Q: How does a small binder hold a site where exposed strand edges need hydrogen-bond partners and hydrophobic patches lie among charged side chains? The target is Ficolin-1-A from Thoracicalcarea, possibly one domain of it.

Target sequence: MFHDSWELCPHTAEMWTPLTVLLLTYRLCAAGAGAHDIPLESAIGAGPERLRAVEQRLSQLSAHLAQLDGRLEARLAQRADGEWRPEDCAAVQQRHRLSGTYTVYPPTCGNGGGIRVYCDMETDGGGWTVISRRDDVPHHQDFNLNWQSYKWGFGNLSAEFWMGNEYLNLMTSLDQVQLRVDLKDWENGTAYATYTPFSVGTEEQKYVLKLGND

The 92-residue starting minibinder: MKRLLYTREDESGDRIEIIEEPDEDGRKKYTIIVYNEDGKVISTIKIKQPSPSDNDHLLKVLFKFFGMIYDGEYELEDELDFKIEIMIRPLS

Co-folded model of the target and the binder:
């Protein structure tokens, strides 16, 4: 008797417990199968009010289901929008062209909450994930820190910082990356170096630096 | 004339060297070479001096930076005379 429409979709059917089926069966039996030769006056008075009550409950149920359906659709749309998980600044650049702080999700991080990084979208075509910066700032970051500080990173992404050797290992362990080092003196002299590939070993390997032949 | 400015060996037997060479207009260029334990070159980084004046601070900072990455430690002994930005990008 349950129909093949929304009311009978697989998810709704799986949620139909014996109690739910019993209540629906009871309602159908009470409304239709139990009718007898009732006096006309009683039938008119009782029938219209009971029918109106059933219609009102069906309308309430229909409105409730529509509201739940609307909320589900909104949550699915929000989940799709909120699940863009760029792996690095090159992926971030597909949607964002300004340098600044972003969250990235390297594949080696599993289901973690991502890593806050600074993306340079201007240098050499952009898409660079900045792993460390020293700058001429009023209050320099202290770099004479211990192993745990270099493991997890320290400093301010908008000023001077070290991203973290553990995250550097995660970002360089699967795919080949290019490293770029930019230097600028205060007399506007510039220099840069690149090498390919670049990776950093695990903590057990003491974050050993591995550089290509560039 | 090439001049070896620095060398360091890590626990795995890998070695880093920093070499200074003449370049154009009285400038210098610097080569950072990483060798594996068998003496094979596994990496080379080249940096040109950014101005005609010899800027030892560029070399000192690069050495400290690469020493820190290589060893997992860092000691900054000098004031910085320049901006450094170190960054990575995937090969396409």
């Amino acid at each position: 008797m349950f129909h093949d429409s929304w009311e009978l979709c697989p998810h709704t059917a799986e949620m139909w417990t014996p109690l739910t089926v019993l209540l629906l069966t009871y309602r159908l039996c009470a409304a239709g199968a139990g009718a007898h030769d009732i006096p006309l006056e009683s039938a008119i008075g009782a029938g219209p009010e009971r029918l109106r009550a059933v219609e009102q409950r069906l309308s309430q149920l229909s409105a409730h289901l529509a509201q739940l359906d609307g909320r589900l659709e909104a949550r699915l749309a929000q989940r799709a929008d909120g699940e863009w998980r760029p792996e690095d600044c090159a992926a971030v650049q597909q949607r964002h062209r300004l340098s600044g702080t972003y969250t990235v999700y390297p594949p080696t991080c599993g289901n973690g909450g991502g890593i806050r990084v600074y993306c340079d979208m201007e240098t050499d075509g952009g898409g660079w994930t900045v792993i460390s910066r020293r700058d001429d700032v009023p209050h320099h970051q202290d770099f004479n820190l211990n192993w745990q500080s270099y493991k997890w990173g320290f400093g301010n992404l908008s000023a001077e910082f070290w991203m973290g050797n553990e995250y550097l290992n995660l970002m360089t362990s699967l795919d080949q990356v290019q490293l770029r080092v930019d230097l600028k003196d205060w007399e506007n002299g510039t220099a840069y170096a690149t090498y390919t590939p670049f990776s950093v070993g695990t903590e057990e390997q003491k974050y050993v630096l591995k550089l290509g032949n560039d | 004339m090439k001049r070896l400015l620095y060398t360091r060996e890590d626990e795995s037997g890998d070695r880093i060297e920093i070499i200074e060479e003449p370049d154009e207009d009285g400038r210098k260029k610097y080569t950072i070479i990483v060798y594996n334990e068998d003496g094979k070159v596994i990496s080379t980084i080249k940096i040109k001096q950014p101005s005609p004046s010899d800027n030892d601070h560029l070399l000192k900072v690069l050495f400290k930076f690469f020493g820190m990455i290589y060893d997992g430690e860092y000691e900054l002994e000098d004031e910085l005379d320049f901006k450094i930005e170190i960054m990575i990008r995937p090969l396409s």

A: It begins by pairing its fifth strand with target backbone along Thr129 to Arg134 and Gln178 to Lys184, while its helix covers hydrophobic residues. All structures and outcomes here are computed, so experiments might show something different.

Q: Round 1 is E11D+S43V. Neither the binder's loop residue Glu11 nor its fourth-strand Ser43 has a steady target contact. What happens?

A: The pair is predicted to be tolerated, without gain, and is not kept. Asp11 stays unengaged, Val43 grazes target Leu211, and the pose shifts.

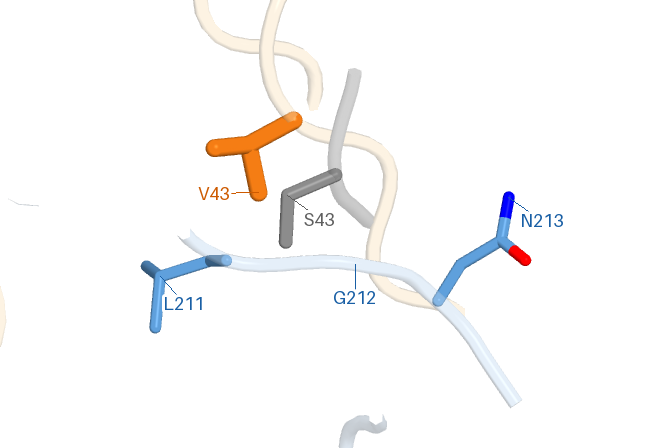
S43V near target Leu211, Gly212 and Asn213, with the old side chain gray, the new one orange and target residues blue. These views use one predicted model apiece and draw its polar contacts as dashes; the text goes by what most predictions agree on, which may be fewer bonds.

Q: Round 2 is P50D, at a binder loop proline with no lasting partner.

A: Predicted binding is much stronger, and this becomes the parent sequence, on which further substitutions are made. Asp50 forms a backbone hydrogen bond with target Thr190 and rests against Tyr192. The binder repositions, giving up some helix contacts, while its Thr44, Lys46 and Lys48 pair with target Thr196, Thr194 and Tyr192. Proline restricts the backbone and lacks an amide hydrogen, so removing it plausibly lets the fourth strand pair.

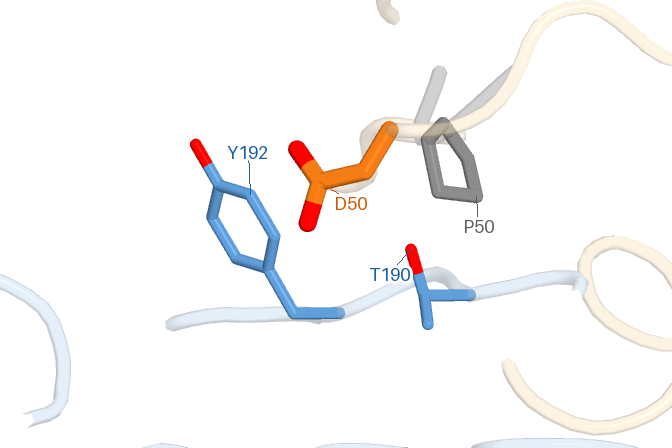
P50D beside target Thr190 and Tyr192.

Q: What about K83H+I86V in round 3? In the fifth strand, Lys83 touches target Asp135, and Ile86 meets target Ile131, Ser132, Leu179 and Val181.

A: Predicted binding is about the same, so the parent sequence stays. His83 hydrogen-bonds to target Asp135, and Val86 retains the hydrophobic neighbors. Both keep their backbone pairing, which may explain the tolerance.

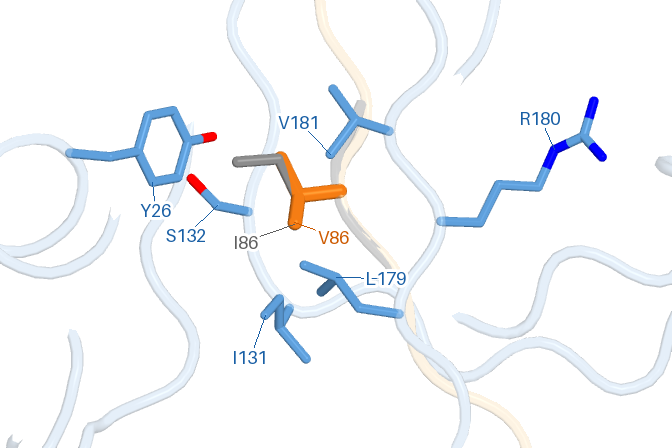
I86V among target Ile131, Ser132, Leu179 and Val181.

Q: Round 4 makes N55R in a binder loop, where Asn55 only brushes target Asp185.

A: This is predicted to be very damaging. Arg55 finds no steady partner, the pose moves, and three fourth-strand backbone bonds disappear. That loss probably matters, though the local contacts don't explain its cause.

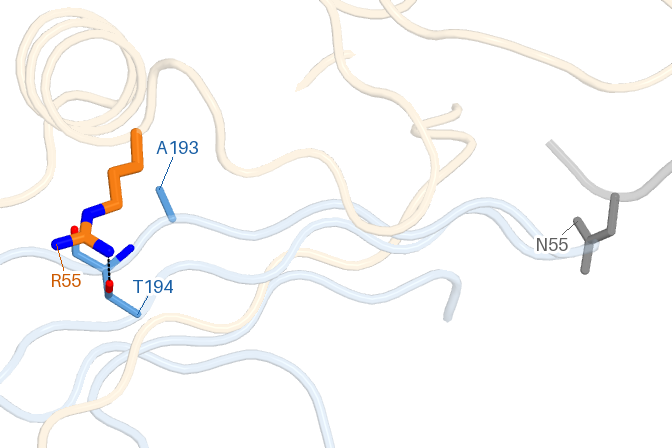
N55R with target Ala193 and Thr194.

Q: Round 5 is F66N+E85H. The binder's helix residue Phe66 lies against target Tyr195, and its fifth-strand Glu85 forms a salt bridge with target Arg133.

A: Predicted binding is far weaker. Asn66 loses contact, His85 touches target Arg133 without the bridge, and the fourth strand unpairs as the pose shifts. Losing the aromatic ring may unseat the helix, but neither substitution is tested alone.

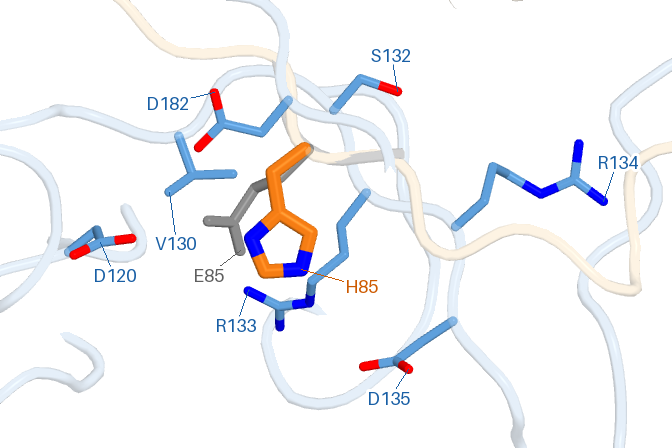
E85H near target Asp120, Arg133 and Asp182.

Q: And L62I+E73P in round 6? Leu62 in the helix sits among target Val181, Leu183 and Ala191 to Ala193; the binder's loop residue Glu73 has no steady contact.

A: Together they are predicted to be severely damaging. The pose changes and Ile62 loses target Val181 and Ala193, while Pro73 stays unengaged. Branching near the backbone may fit this patch poorly, or proline may distort the loop.

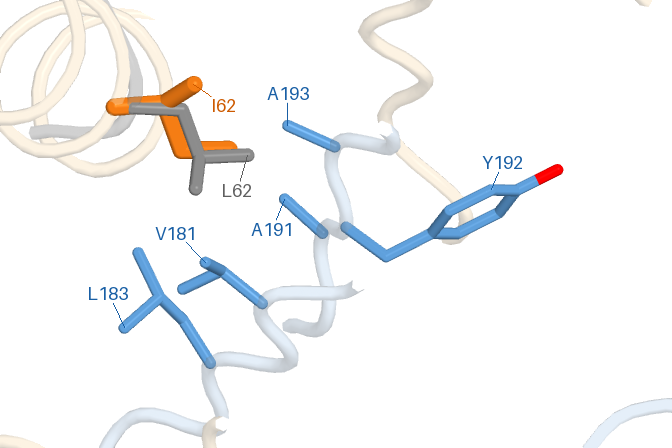
L62I among target Val181, Leu183 and Ala191 to Ala193.

Q: Round 7 brings I42N+L80R. Fourth-strand Ile42 skims target Pro197, Leu211 and Gly212, and the binder's loop residue Leu80 leans on target Arg134.

A: Predicted binding is essentially unchanged, and neither is kept. Asn42 hydrogen-bonds to the backbone of target Asn213, while Arg80 just reaches target Asp185 and Glu187. Both positions seem peripheral.

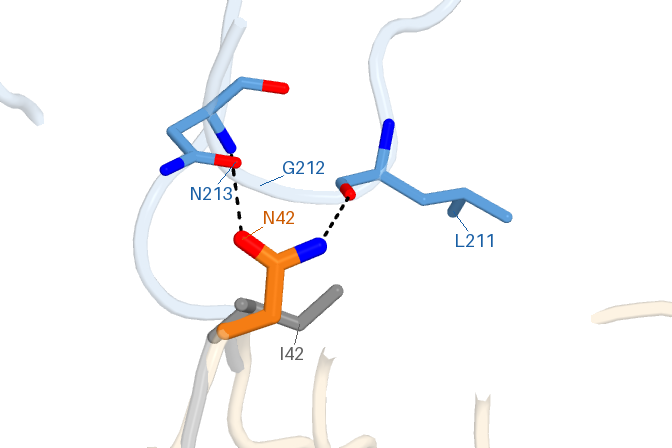
I42N beside target Leu211, Gly212 and Asn213.

Q: Round 8 changes two loop aspartates, D50M+D81R. Asp50 holds target Thr190 and Tyr192; binder Asp81 lightly touches target Asp185 and Trp186.

A: Much weaker binding is predicted. Arg81 gains a salt bridge to target Asp136, but Met50 loses its hold in a shifted pose. Simply lacking proline at 50 may not suffice, although Arg81 could also drive the shift.

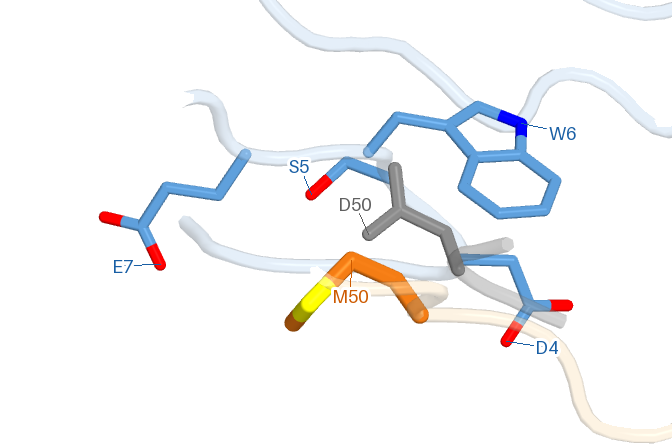
D50M with target Asp4, Ser5, Trp6 and Glu7.

Q: How does round 9, S51N+L62W, fare? The binder's loop residue Ser51 hydrogen-bonds to target Thr190, and its Leu62 covers the patch around target Leu183.

A: It is predicted to be highly damaging. Asn51 loses those bonds, Trp62 retains only target Val181, and the binder moves. Tryptophan is plausibly too bulky, though the loop change may contribute.

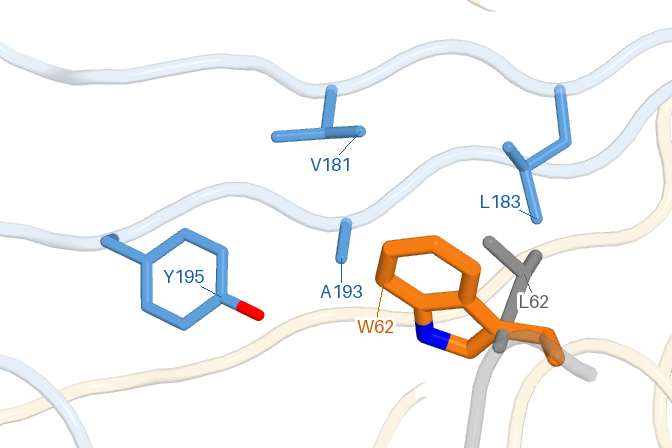
L62W near target Val181, Leu183, Ala193 and Tyr195.

Q: Round 10 is Q49M+K83W. Fourth-strand Gln49 grazes target Thr190 and Ala191, and binder Lys83 contacts target Asp135.

A: Predicted binding is weaker. Met49 settles against target Ala191, and Trp83 against target Asp135, Asp182 and Lys184. However, binder Ser51 loses a hydrogen bond, and an aromatic ring may suit those acidic neighbors less than lysine does.

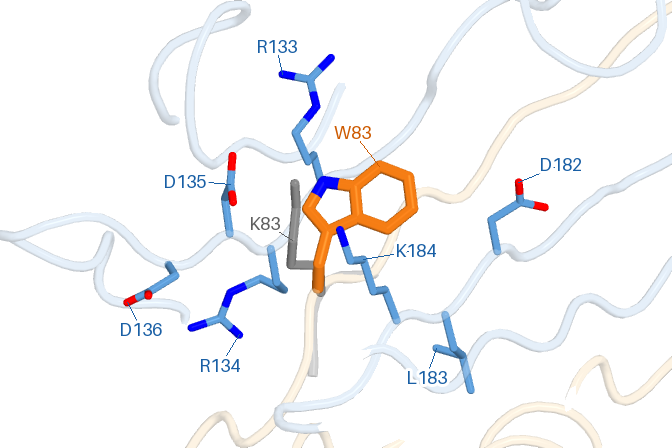
K83W beside target Asp135, Asp182 and Lys184.

Q: Round 11 is E73I+M87T. Glu73 has no steady partner, while fifth-strand Met87 spans target Asp120, Thr123, Trp128, Val130, Arg180 and Asp182.

A: The pair is predicted to be advantageous, and both enter the parent sequence. Ile73 remains unengaged. Thr87 touches target Trp128 to Val130 and keeps the backbone bond to Arg180. Threonine's preference for strands may help, but the credit cannot be divided.

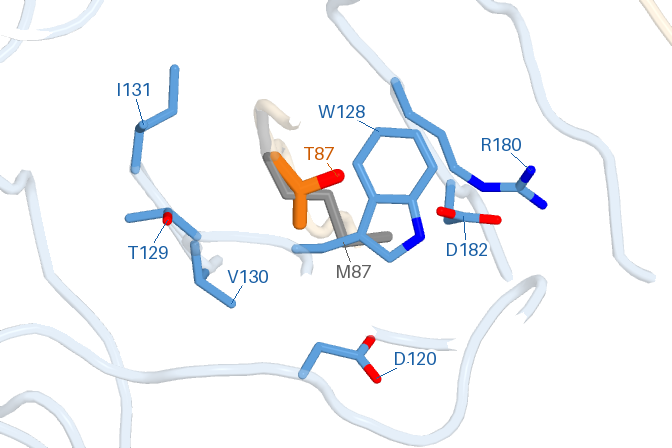
M87T near target Trp128, Thr129, Val130 and Arg180.

Q: Round 12 alters the helix with L58M+F65Q. Leu58 touches target Leu183, Asp185, Thr190 and Ala191; binder Phe65 meets target Val181.

A: These are predicted to be tolerated, with no gain, and are not carried forward. Flexible Met58 covers much the same surface, perhaps offsetting the faint contact that Gln65 makes.

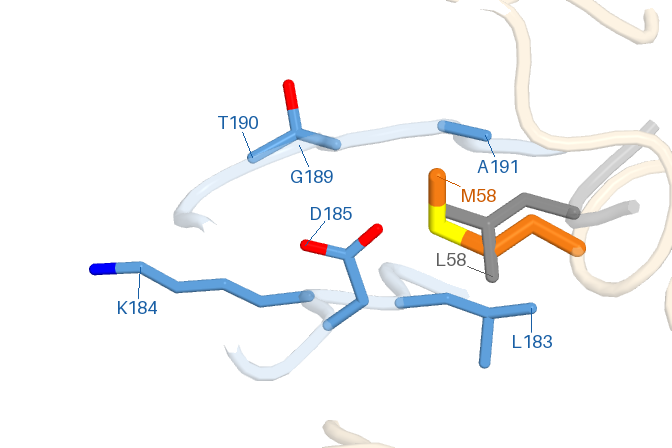
L58M among target Leu183, Asp185, Thr190 and Ala191.

Q: Round 13, L58F+P90S, changes that same leucine and fifth-strand Pro90, which rests on target Asp88 and Ala90.

A: Predicted binding becomes far weaker. Ser90 hydrogen-bonds to target Asp88, but Phe58 loses target Leu183 and Asp185, and two fourth-strand backbone bonds break as the pose shifts. A rigid ring may fit poorly where leucine and methionine can adapt, though Ser90 may share the blame.

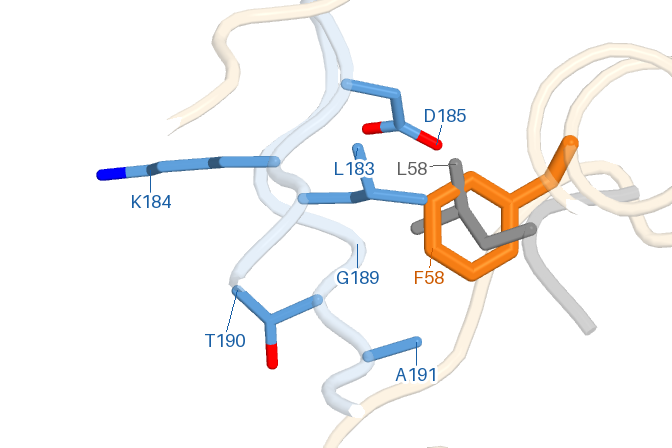
L58F among target Leu183, Asp185, Thr190 and Ala191.

Q: Round 14 is F82V+E85I. The binder's loop residue Phe82 touches target Leu183 and Asp185. Its Glu85 bridges to target Arg133 but also lies near Asp120.

A: Stronger binding is predicted, and both join the parent sequence. Val82 contacts target Lys184 and Asp185, while Ile85 keeps only the backbone bond to target Asp182. Relief of charge repulsion may help, but His85 also removed that charge in a pair that fared badly, so isoleucine's strand preference or Val82 could matter.

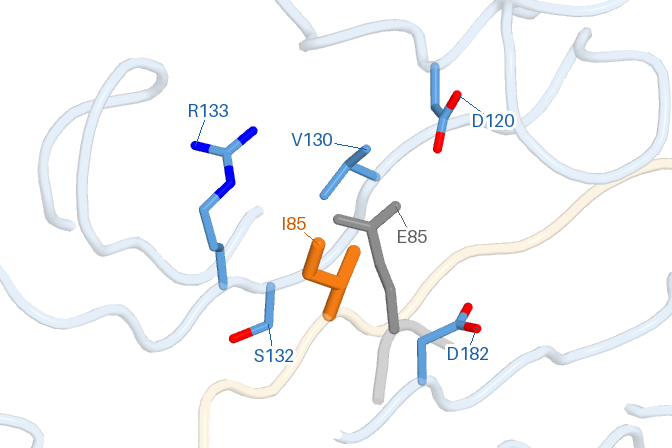
E85I near target Asp120, Val130, Arg133 and Asp182.

Q: What of K83P+L91I in round 15? Lys83 now forms a salt bridge with target Asp135, and Leu91, in the binder's tail, touches target Gln176 to Gln178 and Thr196.

A: The combination is predicted to be damaging. Ile91 keeps those contacts and adds target Pro197. Pro83 retains a backbone bond to target Lys184 but loses the bridge, making it the likelier cause.

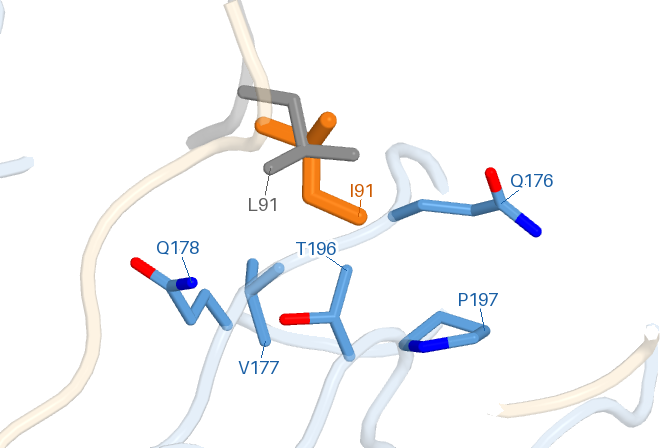
L91I beside target Gln176 to Gln178, Thr196 and Pro197.

Q: Round 16 is F65Y+L80M. Phe65 now nestles among target Pro18, Leu19, Val181 and Tyr195, while binder Leu80 brushes target Leu22.

A: Predicted binding is weaker. Tyr65 only grazes target Tyr195, and Met80 has no steady partner. The added hydroxyl may be unwelcome in this hydrophobic space.

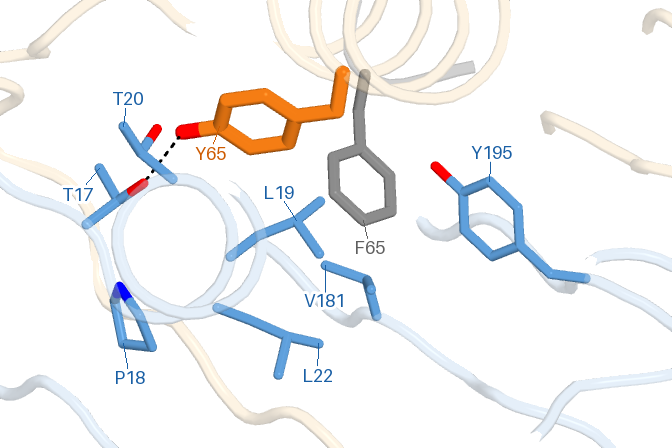
F65Y among target Pro18, Leu19, Val181 and Tyr195.

Q: Round 17, F65S+K83P, replaces that same phenylalanine and the lysine bridging to target Asp135.

A: This is predicted to be damaging too. Ser65 scarcely reaches target Tyr195, and Pro83 again lacks the bridge. Either loss could account for it.

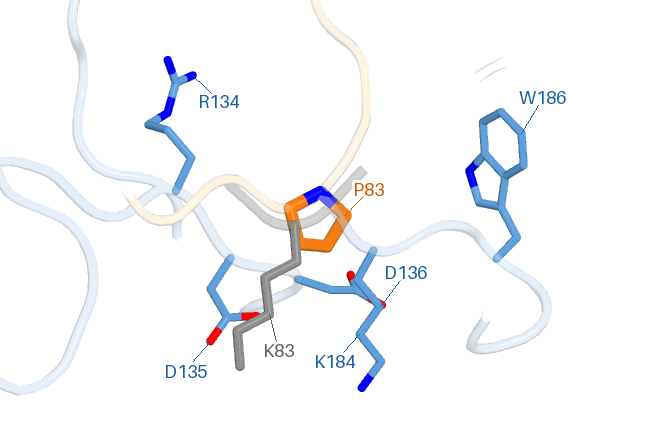
K83P near target Asp135, Lys184 and Trp186.

Q: Which design comes out best?

A: The one from round 14, carrying P50D+E73I+F82V+E85I+M87T. Its predicted binding is much stronger than the starting design's, and its interface is modelled with confidence.

Its sequence: MKRLLYTREDESGDRIEIIEEPDEDGRKKYTIIVYNEDGKVISTIKIKQDSPSDNDHLLKVLFKFFGMIYDGIYELEDELDVKIIITIRPLS

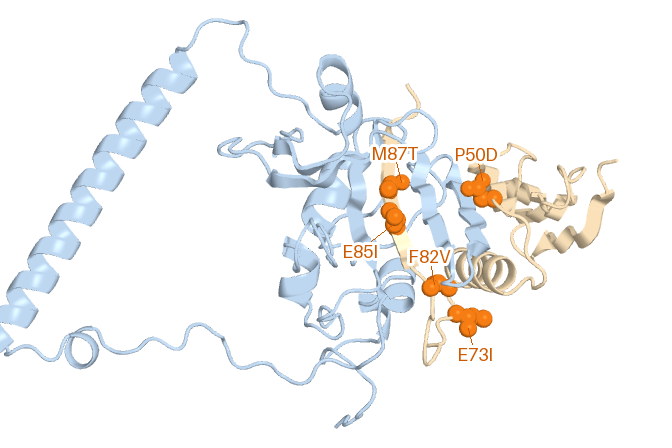
The final complex, with the target pale blue, the binder pale orange and side chains that differ from the start as orange spheres.

Q: What does this target want from a binder?

A: The predictions favor two backbone-paired strands and a hydrophobic helix face. The binder's fourth strand follows target Tyr192 to Thr196, with binder Asp50 and Ser51 securing target Thr190.

Along the binder's fifth strand, they favor branched Ile85, Ile86, Thr87 and Ile88, preceded by Val82, with Lys83 and Arg89 meeting target Asp135 and Asp124. On the helix, they favor leucine or methionine at 58, leucine at 62, and phenylalanine at 65 and 66, although Gln65 is tolerated alongside Met58.

They argue against proline at binder position 50 and arginine at 55. Less certainly, since the evidence comes from paired substitutions, they disfavor methionine at 50, rings at 58 or 62, isoleucine at 62, small polar residues at 65 or 66, tyrosine at 65, and proline or tryptophan at 83.